Client: The target is a cytochrome b5 heme-binding domain-containing protein: MADKLISAAEVAKHTTAESCWVTLYGKVYDITEFLPSHPGGSKIILQLAGADATEEYDPIHPPGTLEENLKPEALLGSIDPATVEEEAPQKEETKVQSSK

The starting antibody Fv is: VH: QVQLVQSGAEVKKPGASVKVSCKASGYTAVFDQTSWVRQAPGQGIEWMGWIYLNIGATNYAQKVQGRVTMTTDRSTSTAYMDLRSLRSDDTAVYYCARRLSFLIRPNRRFRRVLVWGQGTTVTVSS VL: DVVMTQSPLSLPVTLGQPASISCRSSQSLRRYDGPPRLNWFQQRPGQSPRRLIYKASYRASGVPDRFSGSGSGTDFTLKISRVEAEDVGFYYCMQDLYPPYTFGGGTKVEIK

Consultant: All structures and binding outcomes here are computer predictions, not measurements.

Client: What does the first replacement, H:F31G, do?

Consultant: The modelled interface deteriorates sharply. H: and L: mark the antibody's heavy and light chains, each numbered sequentially; target residues have no prefix. H:Phe31, in CDR-H1, rests against Glu56, whereas the glycine variant has no reliable pose. Removing the side chain entirely may cost that contact and loosen the loop.

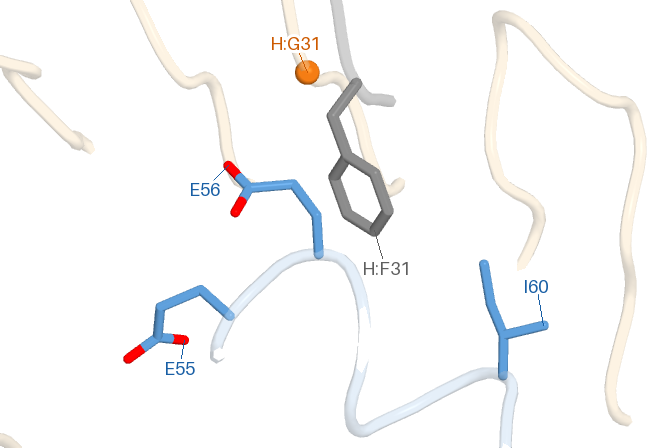
H:F31G near Glu55, Glu56 and Ile60, with the old side chain gray, the new orange and target residues blue. Here and below, any dashes link polar atoms that lie close in one sampled model; the description keeps to bonds found in a majority of the models.

Client: What about H:R112L, L:R31P and L:Y101F?

Consultant: The calculation strongly disfavors them and cannot place the antibody with confidence. H:Arg112, in CDR-H3, forms salt bridges with Glu56 and Glu87, and L:Arg31, in CDR-L1, forms one with Asp58; L:Tyr101 only grazes Pro59. Losing two positive charges facing acids is a plausible cause.

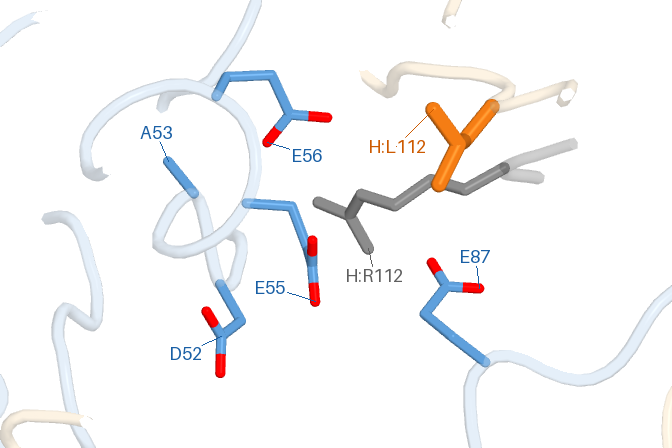
H:R112L laid onto the earlier pose, near Asp52, Glu55, Glu56 and Glu87.

Client: And H:F31A with L:L97K?

Consultant: The prediction hardly moves, so the start remains the working design. H:Ala31 just brushes Glu56, and L:Lys97 loses leucine's faint contact with Asp58. The pose shifts, bringing H:Tyr52 against Pro59 and into a hydrogen bond with the Glu56 backbone. An aromatic ring at H:31 thus seems dispensable.

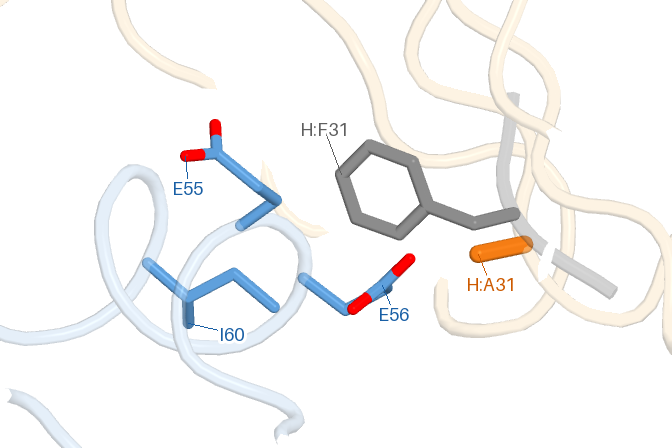
H:F31A beside Glu55, Glu56 and Ile60.

Client: How do H:R111K and H:R112Q fare?

Consultant: This variant is expected to be a weaker binder. H:Lys111 lies against Glu93, where arginine met Gln90. Neutral H:Gln112 only skims Glu55 and Glu56, giving up arginine's salt bridges and its hydrogen bond to the Asp52 backbone. Polarity without charge may be insufficient here.

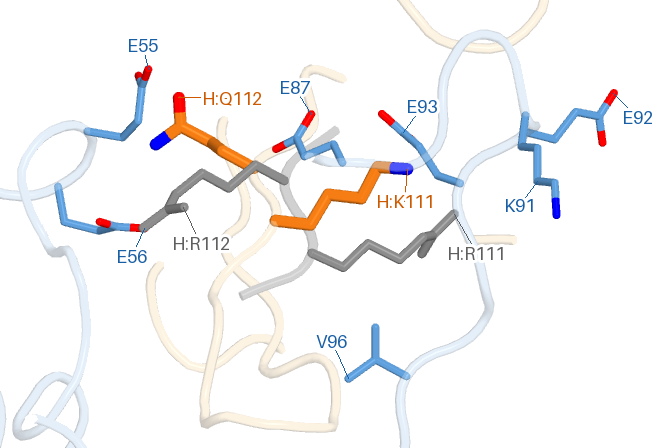
H:R111K and H:R112Q with Glu55, Glu56, Glu87 and Glu93.

Client: Suppose we combine H:R99K and H:R112L?

Consultant: Binding is far less likely, by the model, and no dependable pose emerges. Lysine keeps the charge with which H:Arg99 pairs with Glu55, but leucine cannot pair with acids. Every round replacing H:Arg112 has lost ground, though none changes it alone.

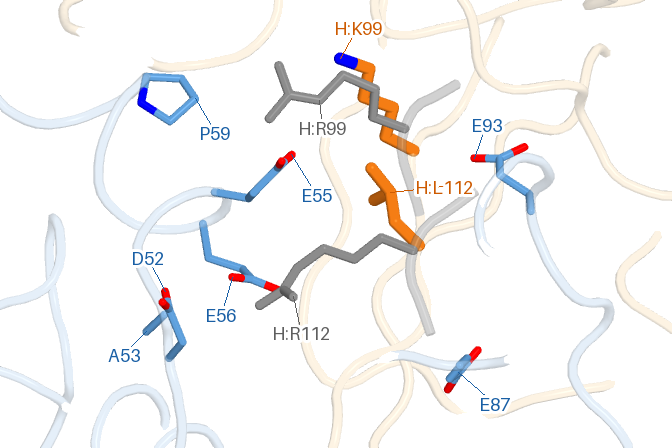
H:R99K and H:R112L near Asp52, Glu55, Glu56 and Glu87.

Client: What happens with H:F31V and H:Y52F?

Consultant: The modelled interface improves, and this becomes the working design. H:Val31 preserves the Glu56 contact with less bulk. In a shifted pose, H:Phe52 of CDR-H2 covers both Pro59 and Ile60, where tyrosine met only Ile60. A ring without the hydroxyl may suit this nonpolar patch, though either replacement could be responsible.

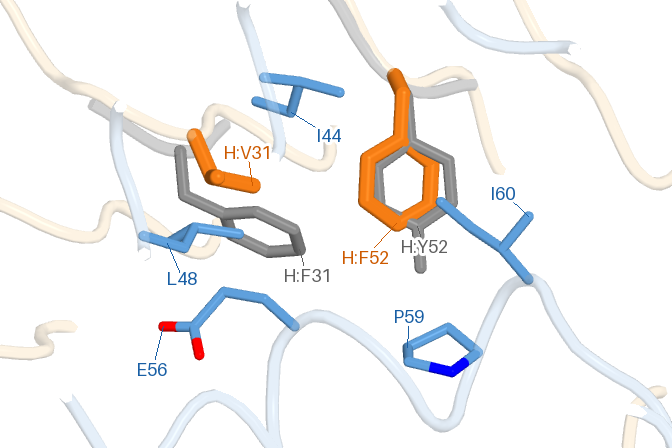
H:F31V and H:Y52F, the old binder laid onto the new pose, near Glu56, Pro59 and Ile60.

Client: Where do H:Q33A and L:Y58H lead?

Consultant: The predicted effect is neutral, and neither is kept. H:Gln33's contact with Pro59 disappears, as do those of L:Tyr58, in CDR-L2, with Glu87 and Ala88. Meanwhile CDR-H2 moves off Pro59 toward Ile44 and Gly40, perhaps compensating.

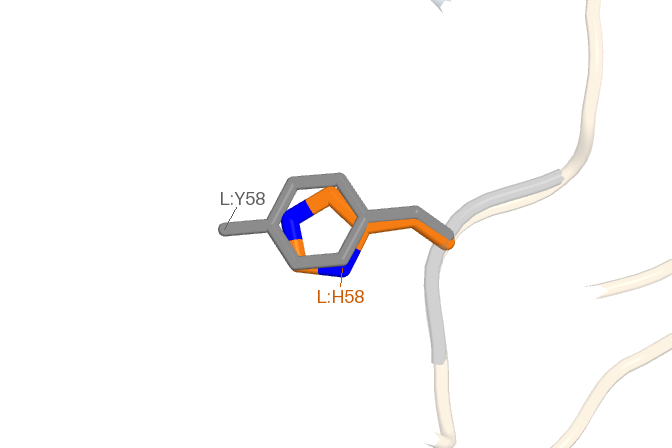
L:Y58H, the old binder laid onto the new pose, with no target residue close enough to draw.

Client: How about H:N54Q, H:F110L and L:R31Y?

Consultant: The calculation favors them, and all three join the working design. The longer H:Gln54 reaches Ile44, while H:Leu110 adds Ala53 to phenylalanine's nonpolar partners, Leu48 and Ala51. L:Tyr31 gives up the Asp58 salt bridge and lies against Tyr25 and Thr54. Broader packing may outweigh the lost charge pair.

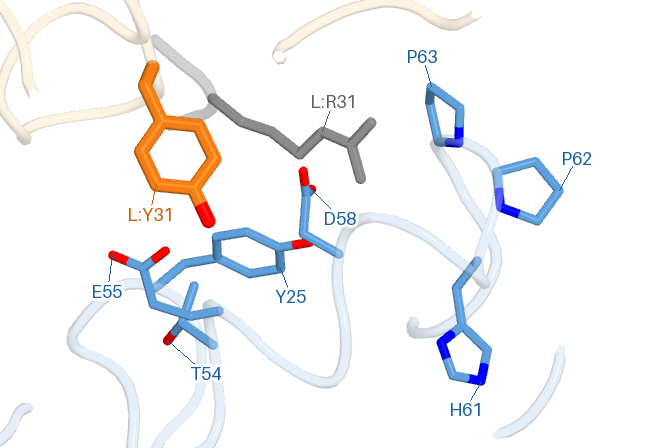
L:R31Y among Tyr25, Thr54, Asp58 and Pro63.

Client: What do H:N107T and L:A60D bring?

Consultant: A stronger binder is expected, so both are carried forward. The contacts do not readily explain it. H:Thr107 trades a hydrogen bond to Glu85 for a slight touch of Ala12, and L:60 makes no lasting contact either way. H:Arg108 gains Gly50, but H:Arg109 loses its Glu85 salt bridge.

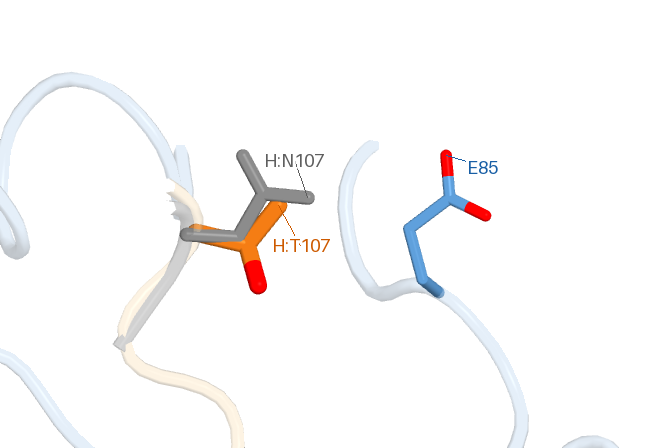
H:N107T beside Glu85.

Client: And H:W50N with H:R99T?

Consultant: The predicted effect is strongly negative. H:Trp50 lies against Pro59, and H:Arg99 holds Glu55 by both backbone and side chain; neither smaller replacement keeps a steady contact. L:Arg37 also loses Glu55 as the pose shifts. Nonpolar cover and charge pairing vanish together, so either may matter.

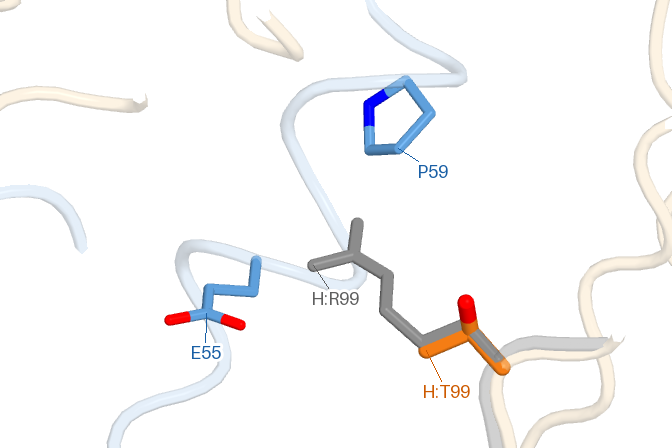
H:R99T near Glu55 and Pro59.

Client: What of H:F52L, H:R108G and L:R37Y?

Consultant: The modelled interface deteriorates greatly. H:Leu52 keeps Ile60 but loses Pro59. H:Arg108 spans Ala12, Thr15 and Gly50 and hydrogen-bonds to the Ala49 backbone, whereas glycine merely brushes Ala51. L:Tyr37 offers Asp58 a hydrogen bond in place of salt bridges with Glu55 and Asp58. All three losses could contribute.

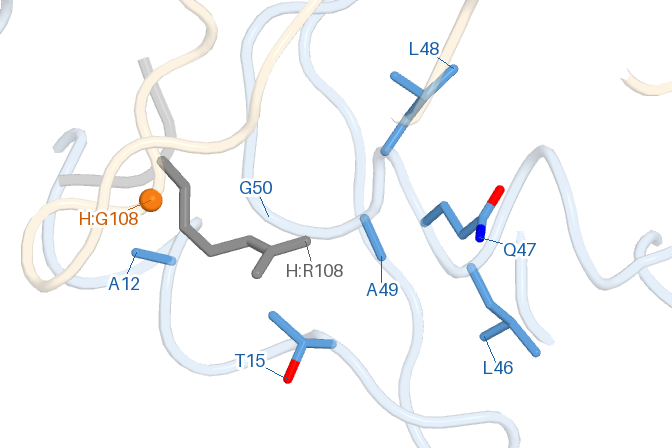
H:R108G near Ala12, Thr15, Ala49 and Gly50.

Client: Do H:R109M and L:Y31M change anything?

Consultant: The calculation is essentially indifferent, and the working design stands. H:Met109 settles against Glu85, which arginine only skims. L:Met31 meets Tyr25, whereas the tyrosine by now just grazes Pro63. L:Lys55 gains a salt bridge with Glu87 while L:Arg37 loses its bridge with Glu55, perhaps an even trade.

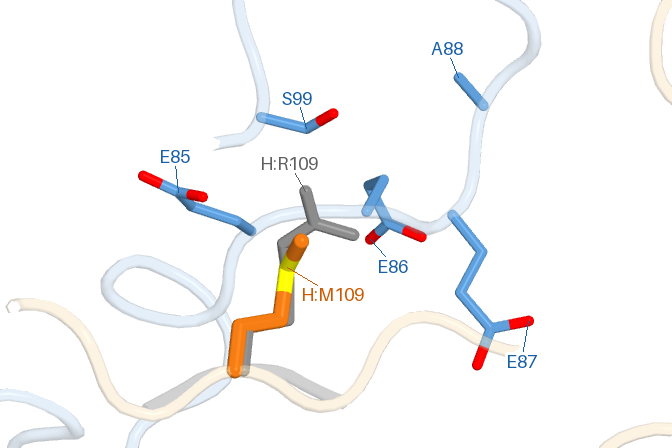
H:R109M alongside Glu85, Glu86 and Glu87.

Client: What does L:R37F do alone?

Consultant: It makes binding less likely, by the model. Phenylalanine rests against Asp58 but cannot reproduce arginine's salt bridges with that residue and Glu55. New heavy-chain contacts with Pro59 and Ile60 do not make up the difference. As with tyrosine earlier, a ring seems a poor substitute for positive charge here.

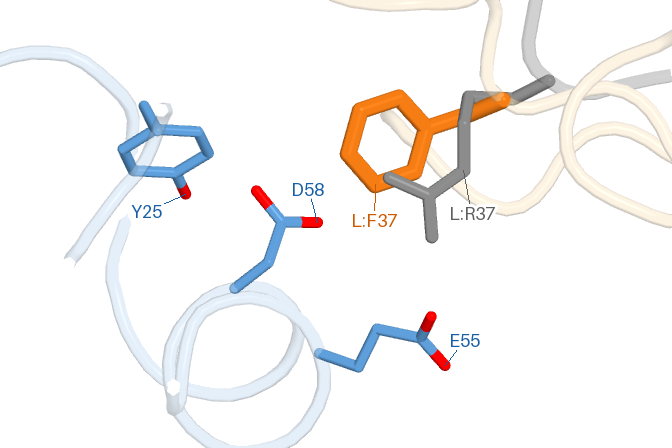
L:R37F near Tyr25, Glu55 and Asp58.

Client: And L:P35K?

Consultant: The predicted effect is positive, and lysine enters the working design. Neither residue touches the target steadily, so the benefit looks indirect. The pose shifts: L:Tyr31 hydrogen-bonds to Asp58, L:Tyr32 meets Thr54, and H:Arg109 regains its Glu85 salt bridge. Removing proline may let CDR-L1 settle differently, or the added charge may suit the acidic target.

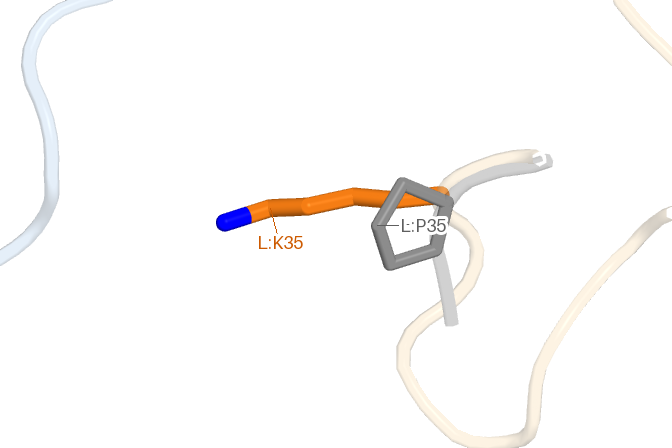
L:P35K, the old binder laid onto the new pose, with no target residue near enough to draw.

Client: What about H:R108G, L:Y31R and L:Y58N?

Consultant: The calculation disfavors this set. H:Gly108 again loses arginine's grip, although H:Arg105 takes over Thr15 and the Ala49 backbone. L:Arg31 forms a salt bridge with Asp58, but L:Asn58 abandons tyrosine's contacts with Glu87, Ala88 and Pro89. Salt bridges from H:Arg112 to Glu55 and L:Lys55 to Glu87 also break, so the losses probably outweigh the gains.

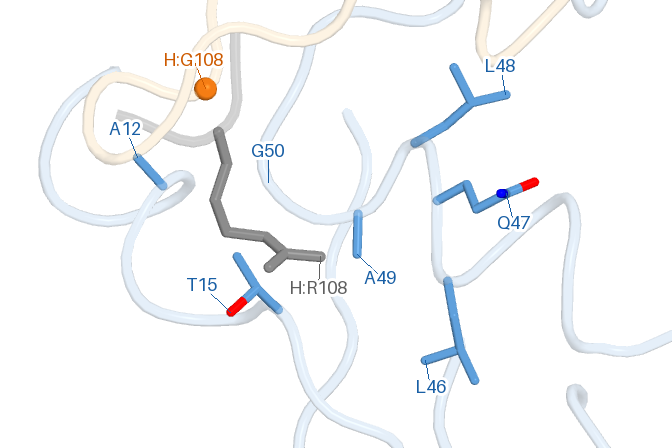
H:R108G with Ala12, Thr15, Ala49 and Gly50.

Client: Which design comes out best overall?

Consultant: The one carrying H:F31V, H:Y52F, H:N54Q, H:N107T, H:F110L, L:R31Y, L:P35K and L:A60D. It is expected to be a much stronger binder than the start, and its interface is confidently modelled.

Its sequence is: VH: QVQLVQSGAEVKKPGASVKVSCKASGYTAVVDQTSWVRQAPGQGIEWMGWIFLQIGATNYAQKVQGRVTMTTDRSTSTAYMDLRSLRSDDTAVYYCARRLSFLIRPTRRLRRVLVWGQGTTVTVSS VL: DVVMTQSPLSLPVTLGQPASISCRSSQSLRYYDGKPRLNWFQQRPGQSPRRLIYKASYRDSGVPDRFSGSGSGTDFTLKISRVEAEDVGFYYCMQDLYPPYTFGGGTKVEIK

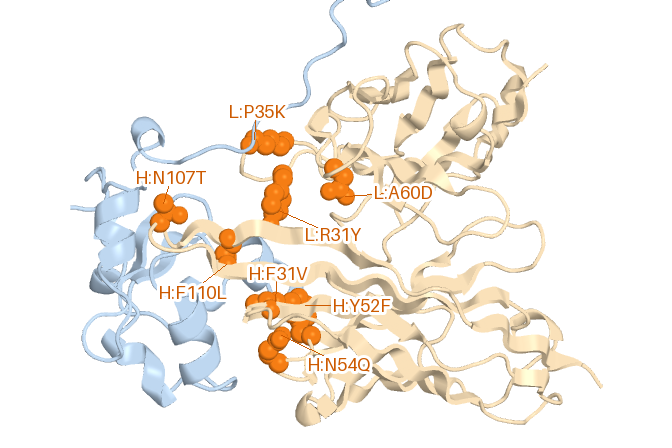
The whole final complex, target pale blue and binder pale orange, with side chains that differ from the start as orange spheres.

Client: So what does this target want from a binder?

Consultant: The predictions favor positive charges facing the helical acids Glu55 and Glu56, supplied by H:Arg99, H:Arg112, L:Arg37 and L:Lys55. The case for L:Arg37 is clearest, since it is replaced alone. They also favor a long, hydrogen-bonding side chain like H:Arg108 reaching Thr15 and the Ala49 backbone.

Nearby, the favored designs offer nonpolar surfaces: H:Trp50 and H:Phe52 over Pro59, the latter also over Ile60, and compact H:Val31 and H:Leu110 against Leu48. H:Gln54 extends the contact to Ile44. Not every acid needs a charged partner, as H:109 and L:31 accept neutral residues, and a position outside the contacts, such as L:35, can still help.

The calculations argue against glycine at H:31, against aromatic rings at L:37, and against combinations that strip the arginine from H:99, H:108 or H:112.